Q: The target is an SMI1/KNR4 family protein from Comamonadaceae: MPFDVDDRFIDAAESDLQTRFPSTYRAAMRKRNGGAVSTPDDDWEIHPVADSSDRKRLARTLSSVVSETLVARDWPGFPQGAVAIANNGAGDLLVFMPKGEDLGAEVFAWRHDSQELDQIAADFSALS

The starting nanobody, numbered sequentially along its chain: EVQLVESGGGLVQAGGSLRLSCVASGIKHGFLYAAWYRQPPGNERDWVATIVNTITEYADSVKGRFTVSRDNAKNTLYLQMNSLEPEDTATYYCWDIYRDIWGQGTLVTVSS

Structure prediction before any mutation:
């Protein structure tokens, strides 16, 4: 079971990504920092927010929303300004897309092979 | 190949200051999660400071005197050490936690 996470670590992730997360995503991550969700087509592993409050929490959160987004930005066709919040283990990502200086609340699936970007949820709370 | 090289160590009088640098070569995106450790002569390696994203944490013995920071445009991690005491004498190591890579260390000697 994923741990909770303090707001200060979510704030730090926003600062590193130079954006603001949607409020439903922040609320969910505060209570459950990571884990898995399912969509009709796939299962997804949620990228945690890095939590440096102790060594065990940090070790479990190294593959974070920040680190995975930075790595994904090196991939061909990854949408500019997108933030990678989950992966399916096959190269596809769930992302938030930029909306001005912030992120929009909609969740999109980005398929690395076809580079299709499809809205799959109105916001993070719609994911089970 | 990723390598970390510390610099800035040396001999300093008690009450003085030093700034250590740790330069990473062969990395993208700079330091994501990093730490400073130190090994006093004849002792085990002790935690000094950690930086993860914008969050910093310090060992009680250095809190208020040492500051960790980074400049990811330069792939460099810093440790500013003020009000140095003889007990701060040690070899200082940087650790890239994300990549699990250590530098070779830089010696700091604080004389009374």
């Amino acid at each position: 079971m994923p741990f909770d996470v303090d707001d200060r670590f979510i704030d730090a992730a926003e600062s590193d990504l130079q954006t603001r997360f949607p409020s439903t995503y922040r609320a969910a991550m505060r209570k459950r920092n990571g884990g898995a969700v399912s969509t009709p087509d796939d299962d997804w592993e949620i990228h945690p927010v890095a939590d440096s409050s102790d060594r065990k929490r940090l070790a479990r959160t190294l593959s974070s929303v920040v680190s995975e987004t930075l790595v994904a930005r090196d991939w061909p066709g990854f949408p500019q300004g997108a933030v990678a919040i989950a992966n399916n283990g096959a190269g596809d990502l769930l992302v938030f897309m930029p909306k001005g200086e912030d992120l929009g609340a909609e969740v999109f699936a980005w398929r690395h092979d076809s580079q299709e970007l499809d809205q799959i949820a109105a916001d993070f709370s719609a994911l089970s | 190949e990723v390598q970390l090289v510390e610099s800035g160590g040396g001999l300093v009088q008690a009450g003085g200051s030093l700034r250590l640098s740790c330069v990473a070569s062969g990395i993208k995106h700079g330091f994501l999660y990093a730490a400073w450790y130190r090994q006093p002569p004849g002792n085990e390696r002790d935690w000094v400071a950690t930086i993860v994203n914008t969050i910093t944490e310090y060992a009680d013995s250095v809190k208020g005197r040492f500051t960790v920071s980074r400049d990811n445009a330069k792939n460099t991690l810093y440790l500013q050490m003020n009000s140095l005491e003889p007990e701060d004498t040690a070899t200082y190591y940087c650790w890239d936690i994300y990549r699990d890579i250590w530098g070779q260390g830089t010696l700091v000697t604080v004389s009374s």

A: Every structure and binding outcome here is computed rather than measured.

Q: Should I expect I55Y/Y98F to boost binding?

A: No, expect a steep decline. Binder Ile55 in CDR2 rests against target Arg8, Phe9 and Ala12, and Tyr98 in CDR3 against target Leu62 and Ser67. The candidate has no reliable pose, so its contacts cannot be read. Tyrosine may crowd position 55, but neither substitution is isolated.

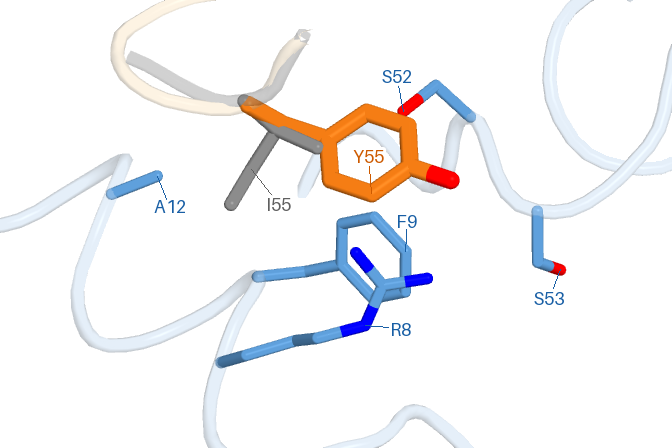
I55Y laid onto the earlier pose near target Arg8, Phe9 and Ala12, with the old side chain gray, the new orange and the target blue. Here and below, any dashes link polar atoms that lie close in one sampled model; some don't hold up in repeat predictions, and the text doesn't count them.

Q: Does N53D/T54E make this a better binder?

A: No, it is predicted to be worse. In CDR2, Asn53 lies against target Ala12 and Asp16, while Thr54 only grazes that helix. Glu54 gains a hydrogen bond to target Ser15, but both new carboxylates sit near Asp16, and repulsion probably outweighs the gain.

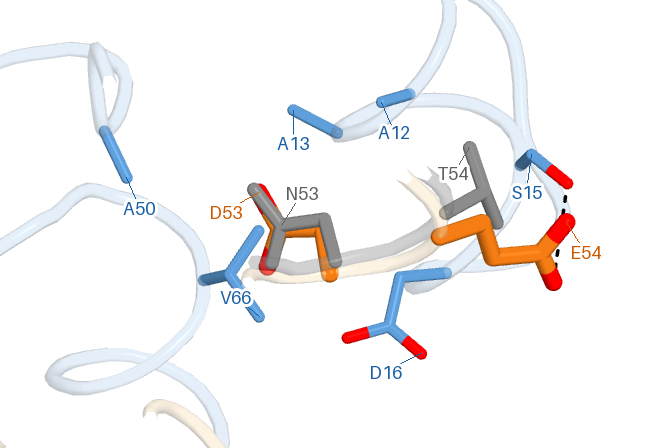
N53D/T54E beside target Ala12, Ser15 and Asp16.

Q: Rank Y33L/Y98L against the working design: which binds more strongly?

A: The working design, by a wide predicted margin. Tyr33 in CDR1 contacts target Ala50 and Leu62 and hydrogen-bonds to Ser64; leucine keeps only Leu62. Leu98 hardly reaches target Leu62 and Ser67. Both side chains seem too short, though the blame cannot be divided.

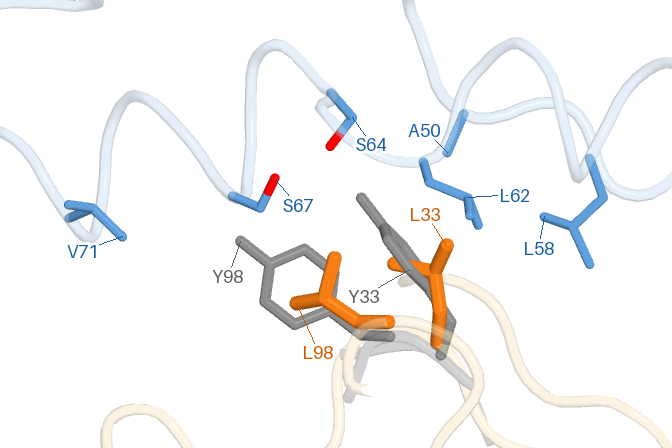
Y33L/Y98L near target Ala50, Leu62, Ser64 and Ser67.

Q: Say whether Y98W raises binding.

A: It does in the prediction. Tryptophan keeps target Ser67 and trades Leu62 for Val71, while binder Leu32 gains contact with target Leu70. The broader ring plausibly covers more nonpolar surface on this helix. Y98W joins the working design.

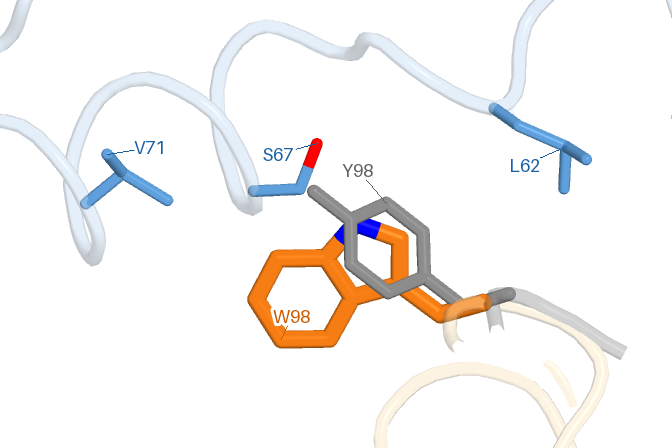
Y98W with target Leu62, Ser67 and Val71.

Q: Is W98K likely to strengthen binding?

A: No, a decline is expected. Lysine gives up target Ser67 and Val71 and lies against Leu62, forming no salt bridge. A thin, charged chain seems a poor replacement for a flat ring here.

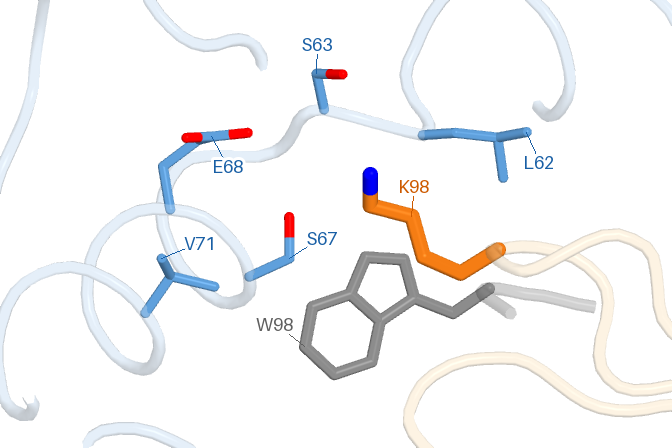
W98K near target Leu62, Ser67 and Val71.

Q: Does E57Y improve the binder?

A: No, the prediction is far worse. Glu57 in CDR2 forms a salt bridge with target Arg8, which tyrosine cannot do. The candidate has no dependable pose, leaving it unclear whether lost charge or added bulk is responsible.

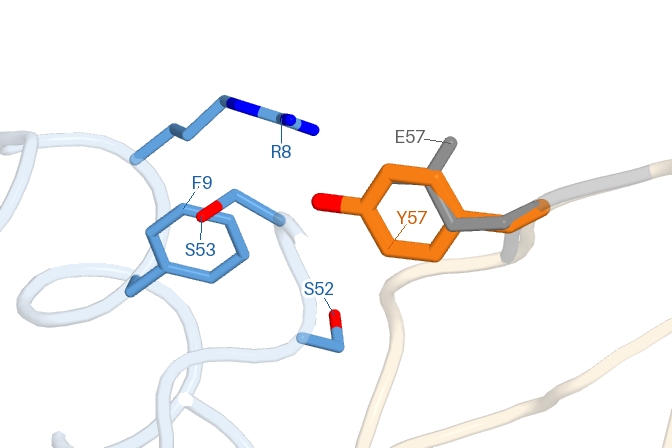
E57Y laid onto the earlier pose near target Arg8, Phe9 and Ser52.

Q: Which binds more strongly, H29R or the working design?

A: The working design is predicted to. His29 in CDR1 rests on target Leu70 and hydrogen-bonds to its backbone and to Asp74. Arginine keeps the packing and forms a salt bridge with Asp74, but loses the backbone bond. An exposed ion pair may be worth less than histidine's compact fit.

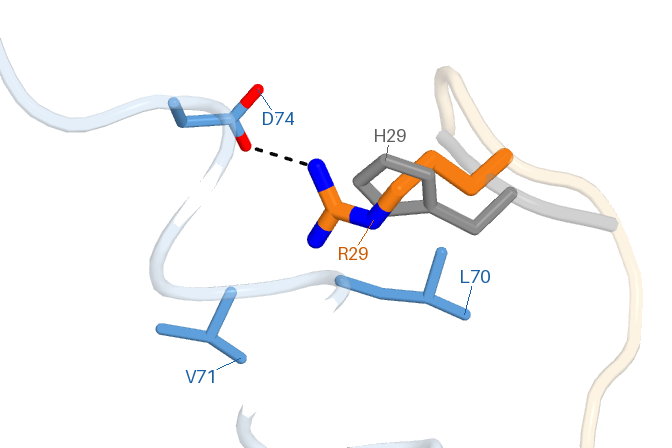
H29R beside target Leu70 and Asp74.

Q: Tell me whether N53L raises binding.

A: It does, by the computation. Asn53 hydrogen-bonds to target Asp16 in the working design. Leucine loses that bond but still touches Ala12 and Asp16 and now reaches Val66, suggesting this spot rewards nonpolar packing. Elsewhere, binder Tyr33 gains a hydrogen bond to the target Leu62 backbone, while framework Arg70 loses its salt bridge with Asp16. N53L is carried forward.

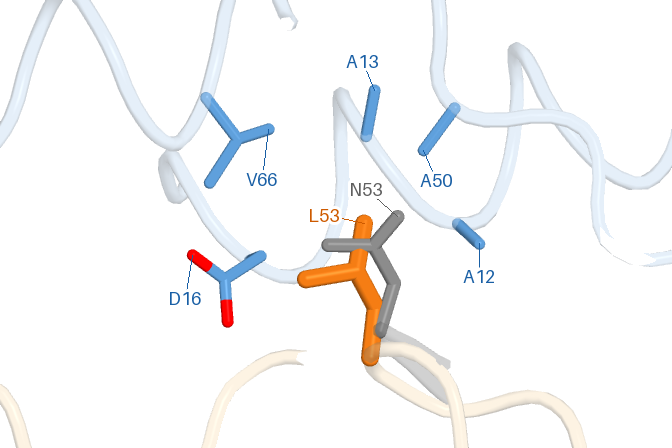
N53L among target Ala12, Asp16 and Val66.

Q: Should I expect a boost from Y33H?

A: No, expect a large drop. Tyr33 lies against target Ala50 and Leu62, with hydrogen bonds to Ser64 and the Leu62 backbone. Histidine only brushes these residues. Although aromatic and able to hydrogen-bond, it probably lacks the reach.

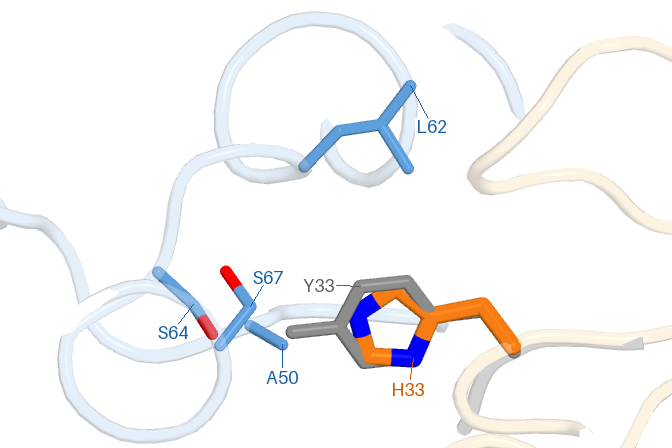
Y33H near target Ala50, Leu62 and Ser64.

Q: Does L32H/E57D make a better binder?

A: Yes, it is predicted to. In CDR1, Leu32 touches target Ser67 and Leu70; histidine keeps Leu70 and adds a hydrogen bond to Asp16. The shorter Asp57 loses the salt bridge to target Arg8 and just skims Ser52, so that bridge appears dispensable. Binder Arg70 pairs with Asp16 again and Trp98 reaches target Leu70, though Tyr33 loses its backbone bond. His32 is a plausible source of the gain, but it is not isolated. Both substitutions enter the working design.

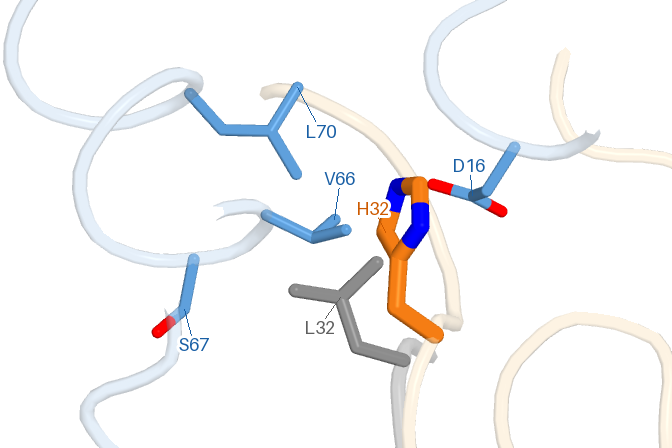
L32H with target Asp16, Ser67 and Leu70.

Q: Rank T54S/W98Y against the working design.

A: The working design is modelled as stronger. Binder position 54 stays at the fringe with either side chain. Trp98 covers target Ser67, Leu70 and Val71, whereas tyrosine touches Leu62 and Ser67. Losing the nonpolar helix contacts is the likelier cause, though the substitutions come together.

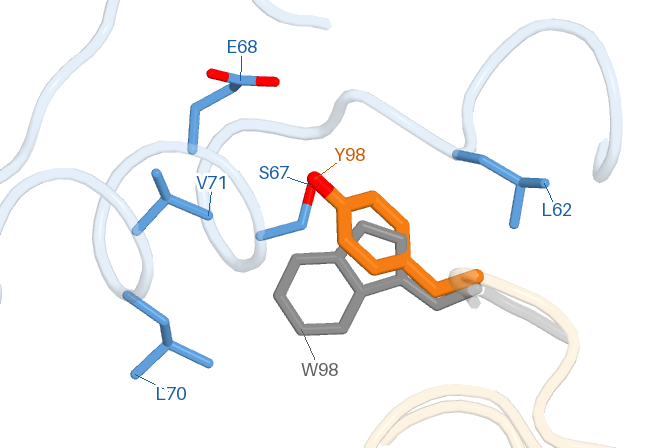
W98Y near target Leu62, Ser67, Leu70 and Val71.

Q: Say whether L53M increases binding.

A: It doesn't; predicted binding is about flat. Methionine keeps leucine's contacts with target Ala12, Ala13, Asp16 and Val66 and adds Ala50, while binder Tyr33 loses target Ser67. Either nonpolar side chain seems to fill the space adequately. Leu53 stays.

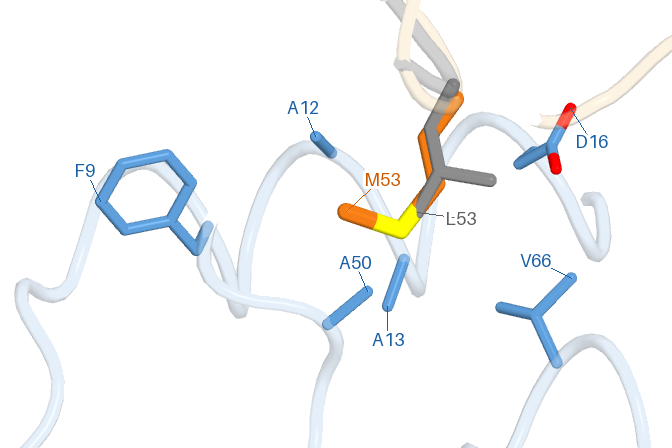
L53M among target Ala12, Ala13, Asp16, Ala50 and Val66.

Q: Would you expect Y33L/T54I to boost binding?

A: No, I would expect a sharp fall. Ile54 settles against target Ala12 and Ser15, which threonine scarcely meets. Leu33, however, keeps only target Leu62, losing Ala50, Ser67 and the hydrogen bond to Ser64. That loss probably dominates, and could hide any benefit from Ile54.

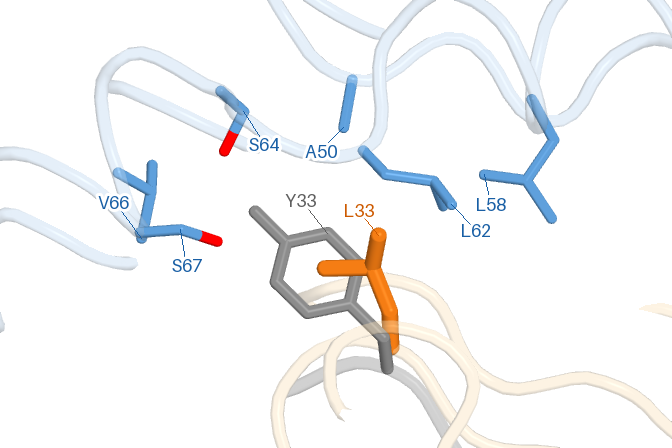
Y33L near target Ala50, Leu62, Ser64 and Ser67.

Q: Is the binder better with I55W?

A: No, it is computed to be much worse. Binder Ile55 fits against target Arg8, Phe9 and Ala12, and with tryptophan no trustworthy pose emerges. Together with the earlier candidate carrying tyrosine here, this suggests too little room for a large ring.

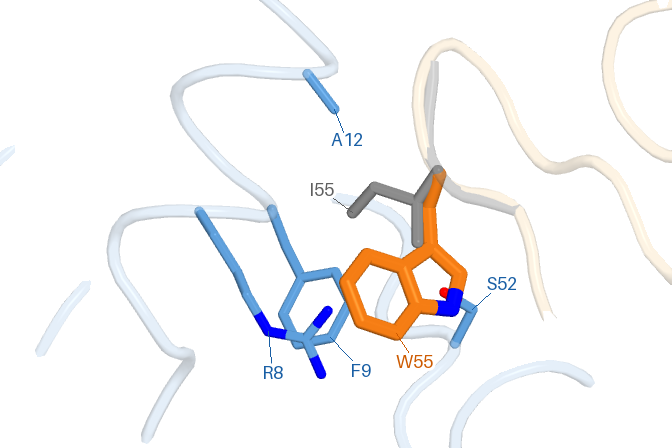
I55W laid onto the earlier pose by target Arg8, Phe9 and Ala12.

Q: Between D57E/W98Y and the working design, which binds more strongly?

A: The working design appears stronger in the prediction. Asp57 skims target Ser52; glutamate approaches Arg8 without restoring the salt bridge. Tyr98 keeps target Ser67 and Val71 but exchanges Leu70 for Leu62. The result again fits a preference for tryptophan, although Glu57 may contribute.

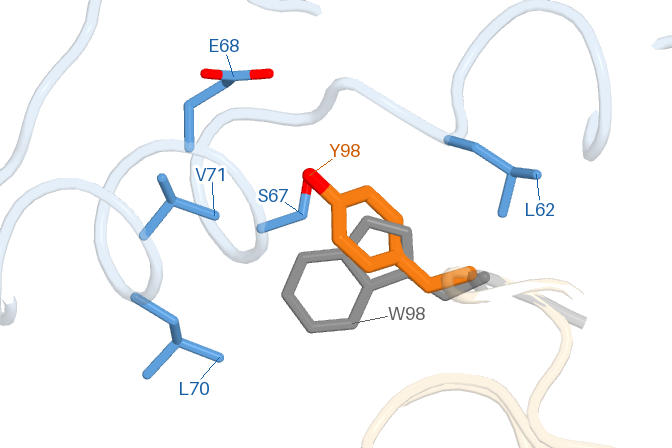
W98Y beside target Leu62, Ser67, Leu70 and Val71.

Q: Tell me whether Y33E raises binding.

A: It doesn't; it greatly lowers predicted binding. Glutamate keeps target Leu62 and hydrogen-bonds to Ser67, but loses Ala50 and the bond to Ser64. Binder His32 also loses its bond to target Asp16, and Trp98 its contact with target Leu70. Tyrosine's ring may therefore help seat the surrounding interface.

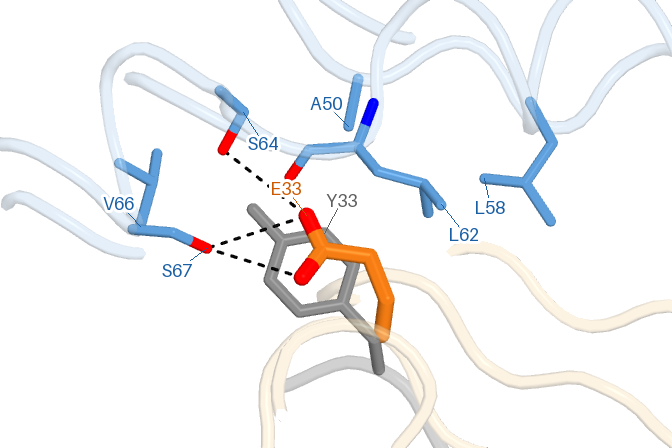
Y33E near target Ala50, Leu62, Ser64 and Ser67.

Q: Which design is best overall?

A: The one carrying L32H/N53L/E57D/Y98W. It has a confidently modelled interface and is predicted to bind far better than the starting nanobody.

Its sequence is: EVQLVESGGGLVQAGGSLRLSCVASGIKHGFHYAAWYRQPPGNERDWVATIVLTITDYADSVKGRFTVSRDNAKNTLYLQMNSLEPEDTATYYCWDIWRDIWGQGTLVTVSS

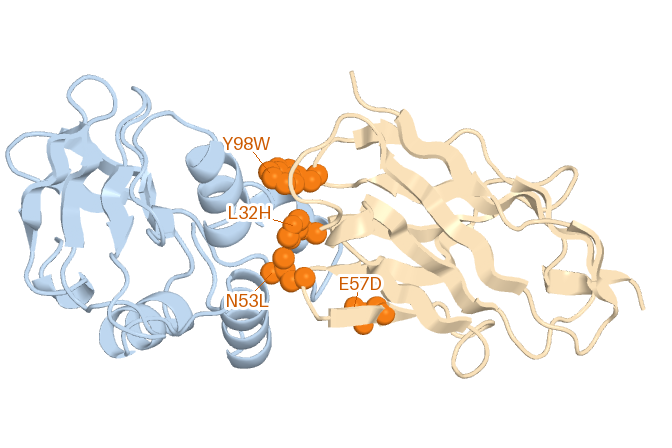
The final complex, with the target pale blue, the binder pale orange and side chains that differ from the start as orange spheres.

Q: What does this target want from a binder?

A: The predictions favor close shape matching, supported by well-placed hydrogen bonds. Binder position 33 wants tyrosine, spanning target Ala50, Leu62 and Ser67 and bonding to Ser64. Position 98 favors tryptophan over target Ser67, Leu70 and Val71. Position 53 suits leucine or methionine between target Ala12 and Val66, and position 55 suits the compact isoleucine against target Arg8, Phe9 and Ala12.

Among polar contacts, the predictions prefer histidine to arginine at binder position 29, by target Leu70 and Asp74. His32 and Arg70 engage target Asp16 in the best design, though His32 is supported only in combination with Asp57. Binder Val52 and Ile97 add nonpolar contacts but are never varied.

The predictions argue against large rings at binder positions 55 and 57, shorter side chains at 33, lysine at 98, and acidic residues together at 53 and 54 beside target Asp16. An extra contact or salt bridge does not by itself bring stronger predicted binding.